The target is PCu(A)C, a copper chaperone from Actinomycetota. The site is a patch of strands and neighbouring loops, and the binder is a 122-residue nanobody.

Target sequence: MRKYSVTALSLAIALSITGCAAGANSPTANTKQVTDGVEAKIVDHGSDVTVTGLLLVAQPDGSAVLVATMVNAAAEQEDLLAIAAGQVMGTLSETSLPMLQNQPLRFSGDTANAKAFFIGLNILPGNRVPVKIFFSRAGEMTLDALVVEQSGIYSGVVA

Starting nanobody: QVQLQESGGGLVQPGGSLRLSCAASGFTISSVIMYWVRQAPGEGREWVSVIGSIGGRTYYADSVKGRFTIARDNVKNTLYLLMDSLKSDDTAVYYCAALIKEPGSPFPIQHWGQGTQVTVSS

Here is the predicted structure of the unmutated complex.
């Protein structure tokens, strides 16, 4: 009786483990968050605004919910005034959202302190839509946002 | 109570100009985001122009940039849309809108006027 399968299986497992250890642990989760979300920065005339991890989570009713982190690094207060996705003006959790120096606006997760959603957007997951963000000081920022399904790590993202 | 009343629409030839007005009551227009939205026949609503609550910064959709001007008169509590170089594609019902946080509401509510018709035809 020859047990070649045990030796070959052990070698394949070792090669698979070596391939998995070649990068960041849980690289799909970290890479997916970086790959899925888009980022942009305005550094101009005393403004310093960074938006990271921006994407839209499709809802069953055809609306979408913003996922993003926004940071003002300038000493002067910034404000998020409005946001649009495609032709749709979004609803913010407040009429405007103050952005004090290095105090992030977080639109998702356990530390979320803001909400934005787009009623009637009707963009299917897998598509992209231009998102325009209007700041009181920094002006306009445009990002080409991915629309993702409300599943997996986004299953708790609701309006 | 919040009310928005648009006026100033009408029939105009291509290349012409119009000035839309939006009289607001029940809130102070300088304290909120104000904007214009239009809806052409058989199409969805499209934002046109925005004026910020803070600093009075203005923003425009690409289709109207350089031709339209949003402005407000805080004394009259009135929002304006000055439309120049009008095209047939500008034919739509134009709505004034505001996002207002009301007591007891978890989110600002979008308030709309009744709209005013703009028709651009030769």
């Amino acid at each position: 009786m020859r047990k070649y399968s045990v030796t070959a299986l052990s070698l394949a497992i070792a090669l698979s483990i070596t391939g998995c250890a070649a990068g960041a642990n849980s690289p799909t989760a970290n890479t997916k968050q970086v790959t899925d979300g888009v980022e942009a920065k305005i550094v101009d005339h005393g403004s310093d605004v960074t938006v990271t991890g921006l994407l839209l989570v499709a809802q069953p009713d055809g609306s979408a919910v913003l996922v993003a982190t926004m940071v003002n690094a300038a000493a002067e207060q910034e404000d998020l005034l409005a946001i649009a996705a495609g032709q749709v003006m979004g609803t913010l959790s407040e009429t405007s959202l103050p952005m004090l120096q290095n105090q992030p606006l977080r639109f998702s997760g356990d530390t979320a302190n803001a909400k934005a959603f787009f009623i009637g957007l009707n963009i299917l997951p897998g598509n992209r839509v231009p998102v325009k963000i209007f700041f009181s000081r920094a002006g306009e920022m445009t990002l080409d946002a991915l629309v993702v399904e409300q599943s997996g790590i986004y299953s708790g993202v609701v309006a | 109570q919040v009310q928005l009343q648009e006026s100033g629409g009408g029939l105009v030839q291509p290349g012409g100009s119009l000035r839309l007005s939006c009289a607001a009551s029940g809130f102070t227009i300088s304290s909120v985001i104000m904007y214009w939205v239009r809806q052409a026949p058989g199409e969805g609503r499209e934002w046109v122009s925005v004026i910020g609550s803070i600093g009075g910064r203005t923003y425009y959709a690409d289709s109207v940039k350089g031709r339209f001007t949003i402005a407000r008169d805080n004394v009259k509590n009135t929002l304006y849309l000055l439309m120049d170089s009008l095209k047939s594609d500008d034919t739509a019902v134009y709505y004034c809108a505001a996002l207002i946080k009301e007591p007891g509401s978890p989110f600002p509510i979008q308030h709309w006027g009744q709209g005013t018709q703009v028709t651009v035809s030769s």

Nothing here is measured in a lab: structures and outcomes alike are computed predictions. Numbering runs sequentially along each chain, without an antibody scheme. Every edit is made to the running best, initially the starting nanobody.

Does pairing Y35T with P108L weaken binding? The binder's Tyr35, in CDR1, rests on target Met89, while its Pro108, in CDR3, lies against target Ser93, Glu94 and Thr95. Yes, predicted binding is far weaker. No reliable complex emerges, and either edit could be responsible.

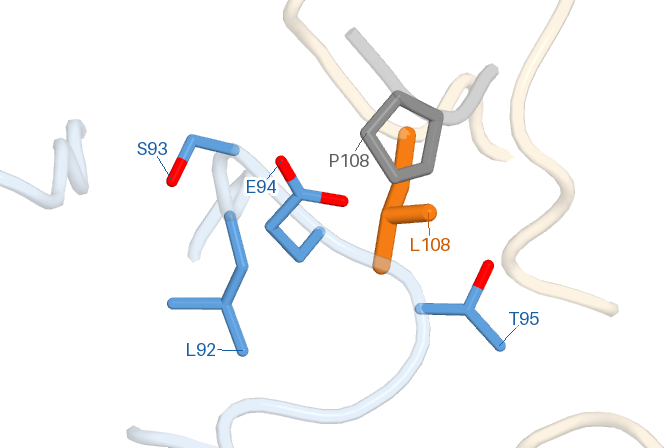
P108L beside target Leu92 to Thr95, with the old side chain gray, the new one orange and the target blue. Each close-up shows one of several predicted models, with close polar atoms joined by dashes; only those that persist from model to model count as bonds in the text.

Is P108T alone, replacing that same proline against target Ser93 to Thr95, a gain, a loss or neutral? It is a predicted loss, with no dependable pose. Proline restricts the backbone, so in this version of the nanobody it may help hold CDR3 in shape.

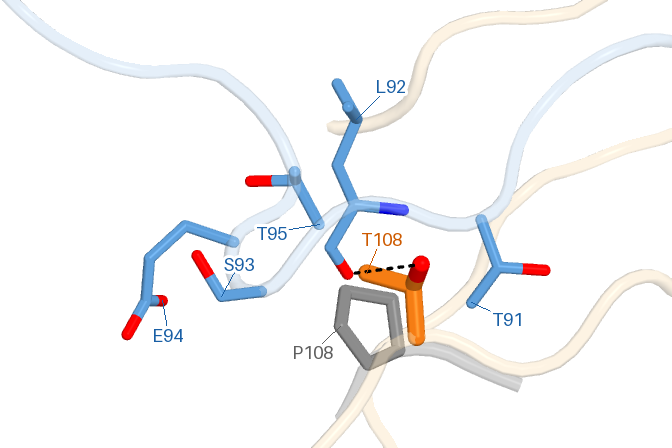
P108T with target Thr91 to Thr95.

Does V32A, at a CDR1 position with no steady target contact, make binding tighter or looser? Much looser, by prediction, and the binder's placement becomes uncertain. Contacts don't explain this, though the valine may support the loop from within.

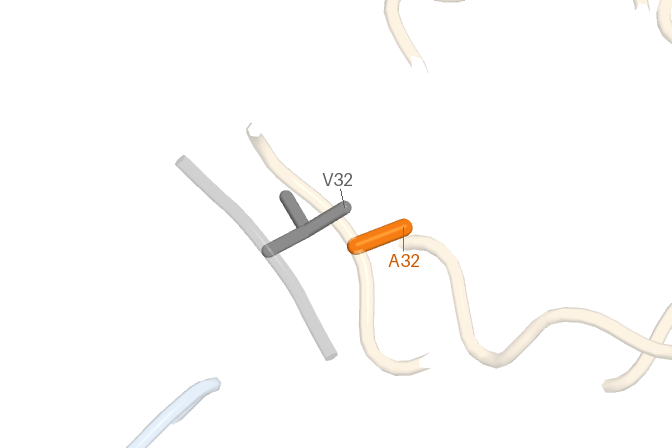
V32A, with no target residue near enough to draw.

Is binding poorer with Y59V? The binder's Tyr59, in CDR2, lies against target Phe134, Gly139 and Glu140 and hydrogen-bonds to the backbone of Phe135. Yes, modelled binding is poorer, with no trustworthy pose. Valine has neither the broad ring nor the hydroxyl, so it probably cannot supply those contacts.

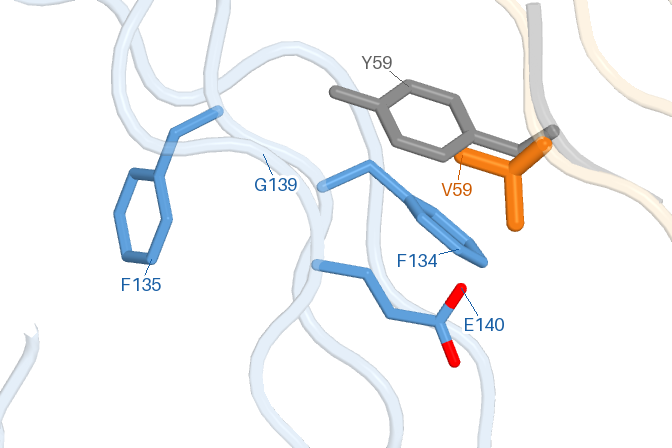
Y59V overlaid on the earlier pose, with target Phe134, Phe135, Gly139 and Glu140.

How should we classify S53A, which removes the hydroxyl from a CDR2 serine that only grazes target Ser96? As a predicted loss. The design finds no convincing pose, and so faint a contact offers little explanation.

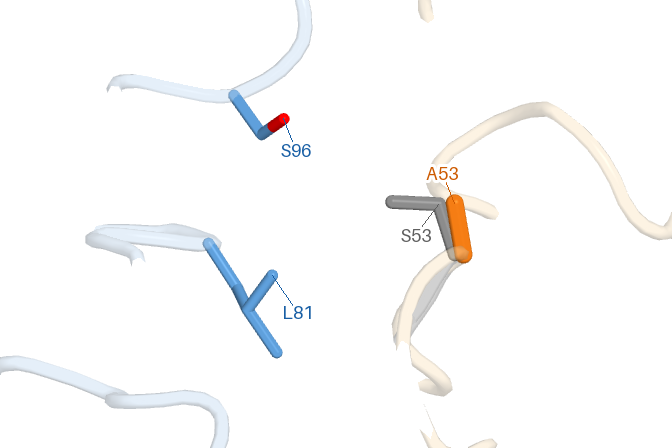
S53A overlaid on the earlier pose, near target Leu81 and Ser96.

Do Y59N and F107H together tighten or loosen the grip? The binder's Tyr59 sits on the target patch around Phe134, and its Phe107, in CDR3, meets target Ser93, Lys115 and Phe117. The computed grip is far looser, with no settled arrangement. Smaller, more polar side chains may sacrifice packing at both places, but their effects can't be separated.

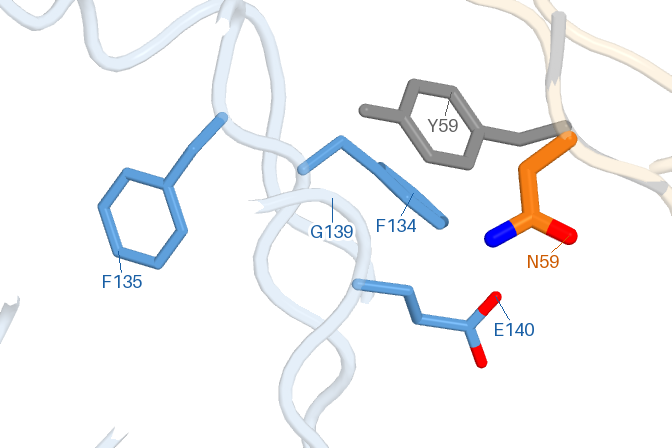
Y59N overlaid on the earlier pose, with target Phe134, Phe135, Gly139 and Glu140.

Would you expect weaker binding from Y35F plus F107Y? One edit takes a hydroxyl off the ring touching target Met89, and the other adds one to the ring touching target Ser93, Lys115 and Phe117. Predicted binding is comparable, so the running best stays. The binder's Phe35 still meets Met89, and its Tyr107 keeps Ser93 and Phe117, though not Lys115. Retaining both rings plausibly preserves most of the packing.

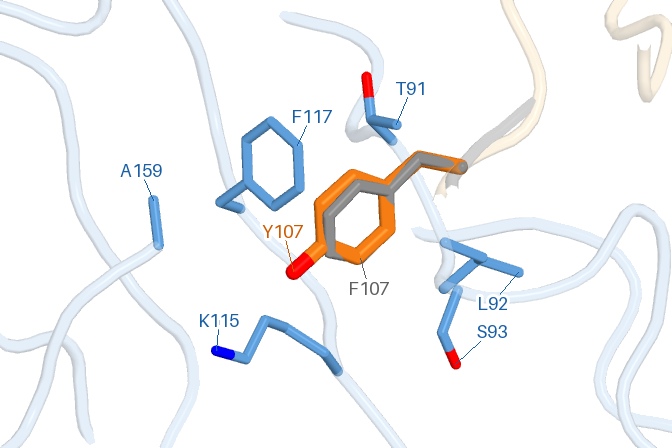
F107Y among target residues including Ser93, Lys115 and Phe117.

Does S53Y with Y59R count as a gain, a loss or neither? In CDR2, Ser53 skims target Ser96, while Tyr59 covers the target's Phe134 patch. This is a large predicted loss, without a reliable pose. Flexible, charged arginine may be a poor substitute for the ring, and the added bulk at binder position 53 could also contribute.

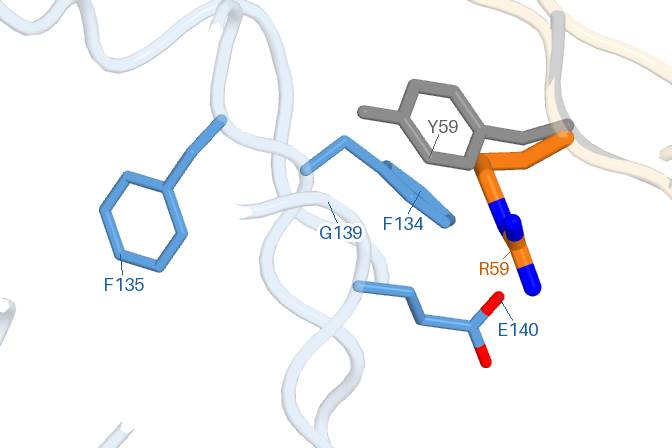
Y59R overlaid on the earlier pose, with target Phe134, Phe135, Gly139 and Glu140.

Will P108R hold the target more tightly or more loosely than the proline lying along target Ser93 to Thr95? Far more loosely, the prediction says. No clear pose forms despite the target's negatively charged Glu94, perhaps because a long side chain fits poorly here.

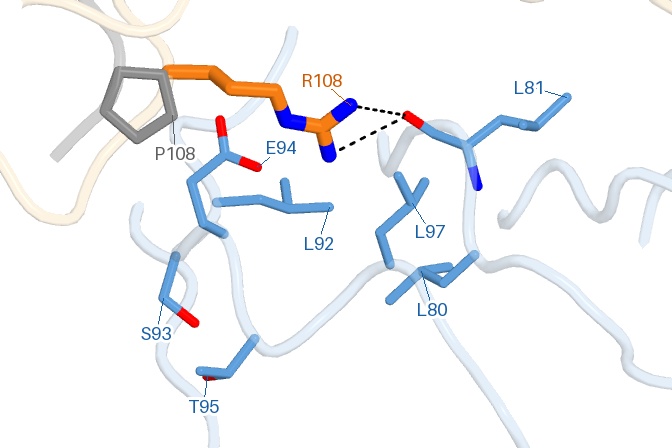
P108R with target residues including Leu81, Leu92, Glu94 and Thr95.

Is the combination of G52L and P108K a step down? The binder's Gly52, in CDR2, just brushes target Leu81, and its Pro108 contacts target Ser93 to Thr95. Yes, predicted binding falls sharply, leaving no credible pose. Lysine may share arginine's difficulty, or leucine may crowd a spot that held no side chain.

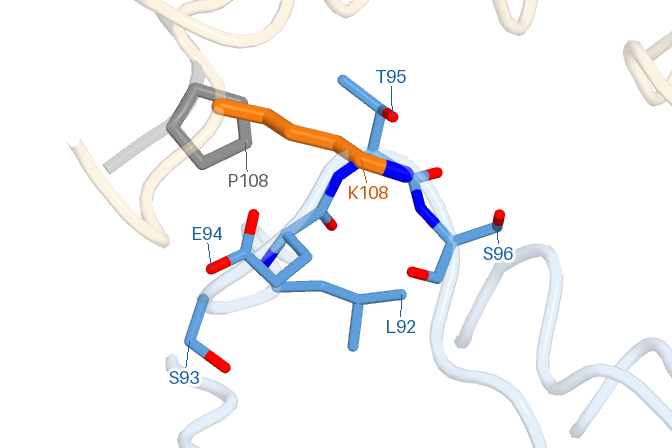
P108K overlaid on the earlier pose, with target Leu92 to Ser96.

Where does I100N fall: gain, loss or neutral? This CDR3 isoleucine makes no lasting contact with the target. The result is a large predicted loss and an uncertain pose. Interface contacts give no reason, but a polar replacement might disturb the loop's own packing.

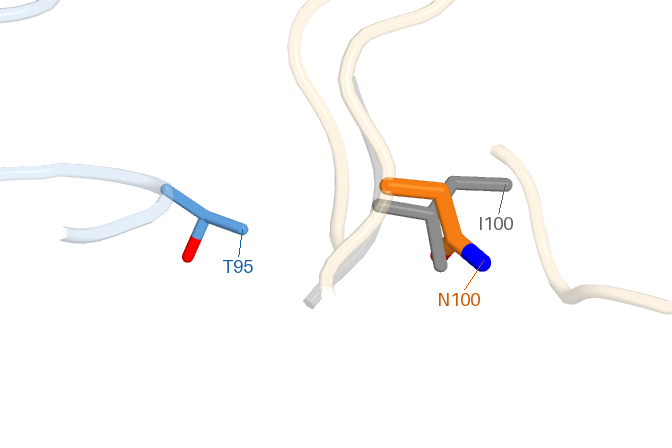
I100N near target Thr95.

Is binding tighter or looser with L99Q, at a CDR3 leucine that only lightly meets target Gly90 and Thr95? Far tighter, as modelled, and this design becomes the running best. The new Gln99 hydrogen-bonds to the backbone of target Gly90. Elsewhere, binder Val50 now packs against target Phe134, binder Arg57 bonds to the backbone of target Ser136, and binder Gln110 bonds to target Thr91. The amide probably satisfies exposed backbone as leucine cannot, helping the wider interface settle.

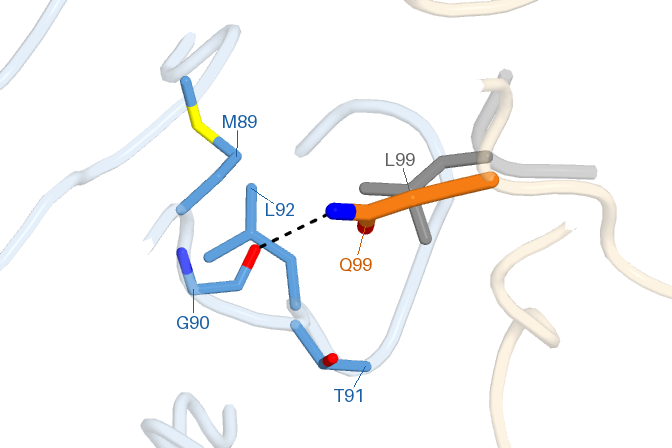
L99Q with target Met89, Gly90, Thr91 and Leu92.

With Gln99 carried forward, does P108I weaken binding by replacing the proline against target Ser93 to Thr95? Yes, predicted binding is weaker. The new Ile108 touches target Thr91, Ser93 and Glu94, but binder Phe107 loses its contacts with target Ser93, Lys115 and Phe117. The bulkier residue seems to shift its neighbour.

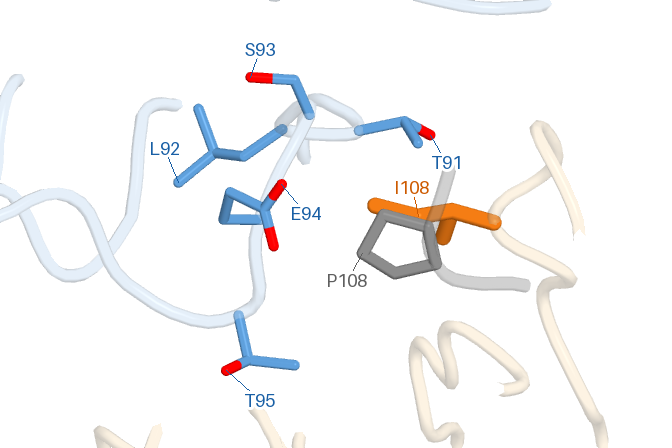
P108I with target Thr91 to Thr95.

Do F107A and P108T together amount to a gain, a loss or no change? The binder's Phe107 touches target Ser93, Lys115 and Phe117, and its Pro108 touches target Ser93 to Thr95. They give a predicted gain and a new running best. Binder Ala107 still reaches Phe117, while Thr108 rests against target Glu94 and Thr95 and hydrogen-bonds to the backbone of target Leu92 through both its backbone and its side chain. Binder Gln99 and Lys101 add bonds to the backbone of target Leu92 and Ser93, respectively.

Threonine offers a backbone NH and a hydroxyl, both absent from proline. Yet P108T alone hurts the starting design, so any benefit probably depends on Gln99, the smaller Ala107, or both.

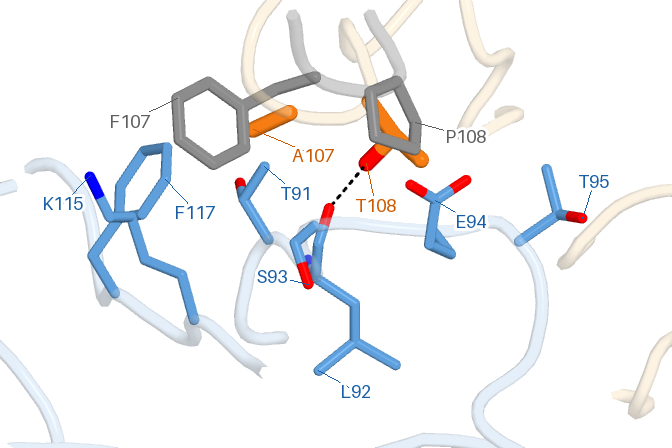
P108T and F107A with target Thr91 to Thr95, Lys115 and Phe117.

Does Q99Y tighten or loosen binding, replacing the glutamine bonded to the backbone of target Gly90 and Leu92? It loosens predicted binding greatly, and no dependable pose remains. The large ring probably cannot reproduce the amide's hydrogen bonds in that space.

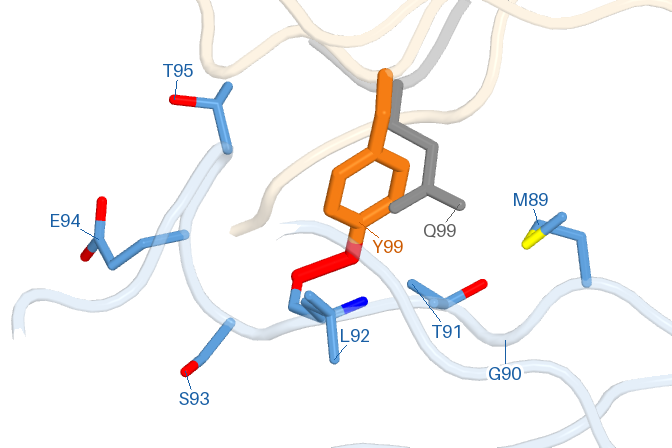
Q99Y with target Met89 to Thr95.

The best design overall carries L99Q, F107A and P108T. It has a confidently modelled interface and is predicted to bind far better than the start.

Final nanobody: QVQLQESGGGLVQPGGSLRLSCAASGFTISSVIMYWVRQAPGEGREWVSVIGSIGGRTYYADSVKGRFTIARDNVKNTLYLLMDSLKSDDTAVYYCAAQIKEPGSPATIQHWGQGTQVTVSS

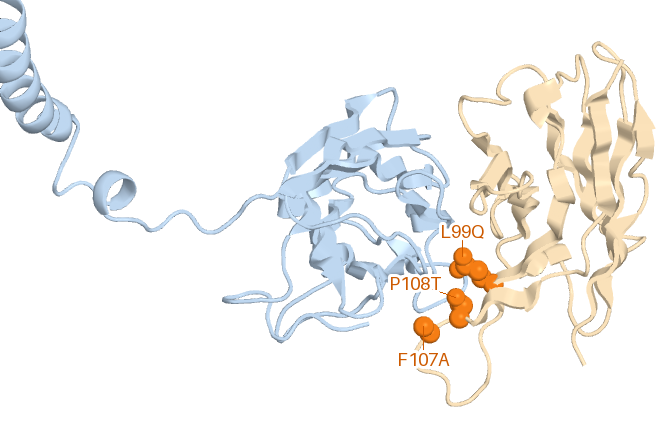
The final complex, with the target pale blue, the binder pale orange and the changed side chains as orange spheres.

What the predictions favor is a binder that hydrogen-bonds to the target's exposed backbone from Met89 to Ser93. In CDR3, that means glutamine at 99 and, in its company, threonine at 108 beside alanine at 107. Binder Gln110 and Lys101 extend this network, the lysine also forming a salt bridge with target Glu94.

Aromatic packing carries much of the rest. The predictions favor tyrosine at binder position 59 against target Phe134 and accept tyrosine or phenylalanine at 35 against target Met89. The binder's framework contributes too, though no edit tests it: Trp47 lies across the target's Gln87 to Met89 loop, while Asp62 and Lys65 form salt bridges with target Lys132 and Glu140.

In the binder, the predictions argue against tyrosine at 99, bulky or positively charged residues at 108, and giving up Tyr59. They also favor keeping Val32, Ser53 and Ile100, which seem to matter despite making little or no target contact at the start.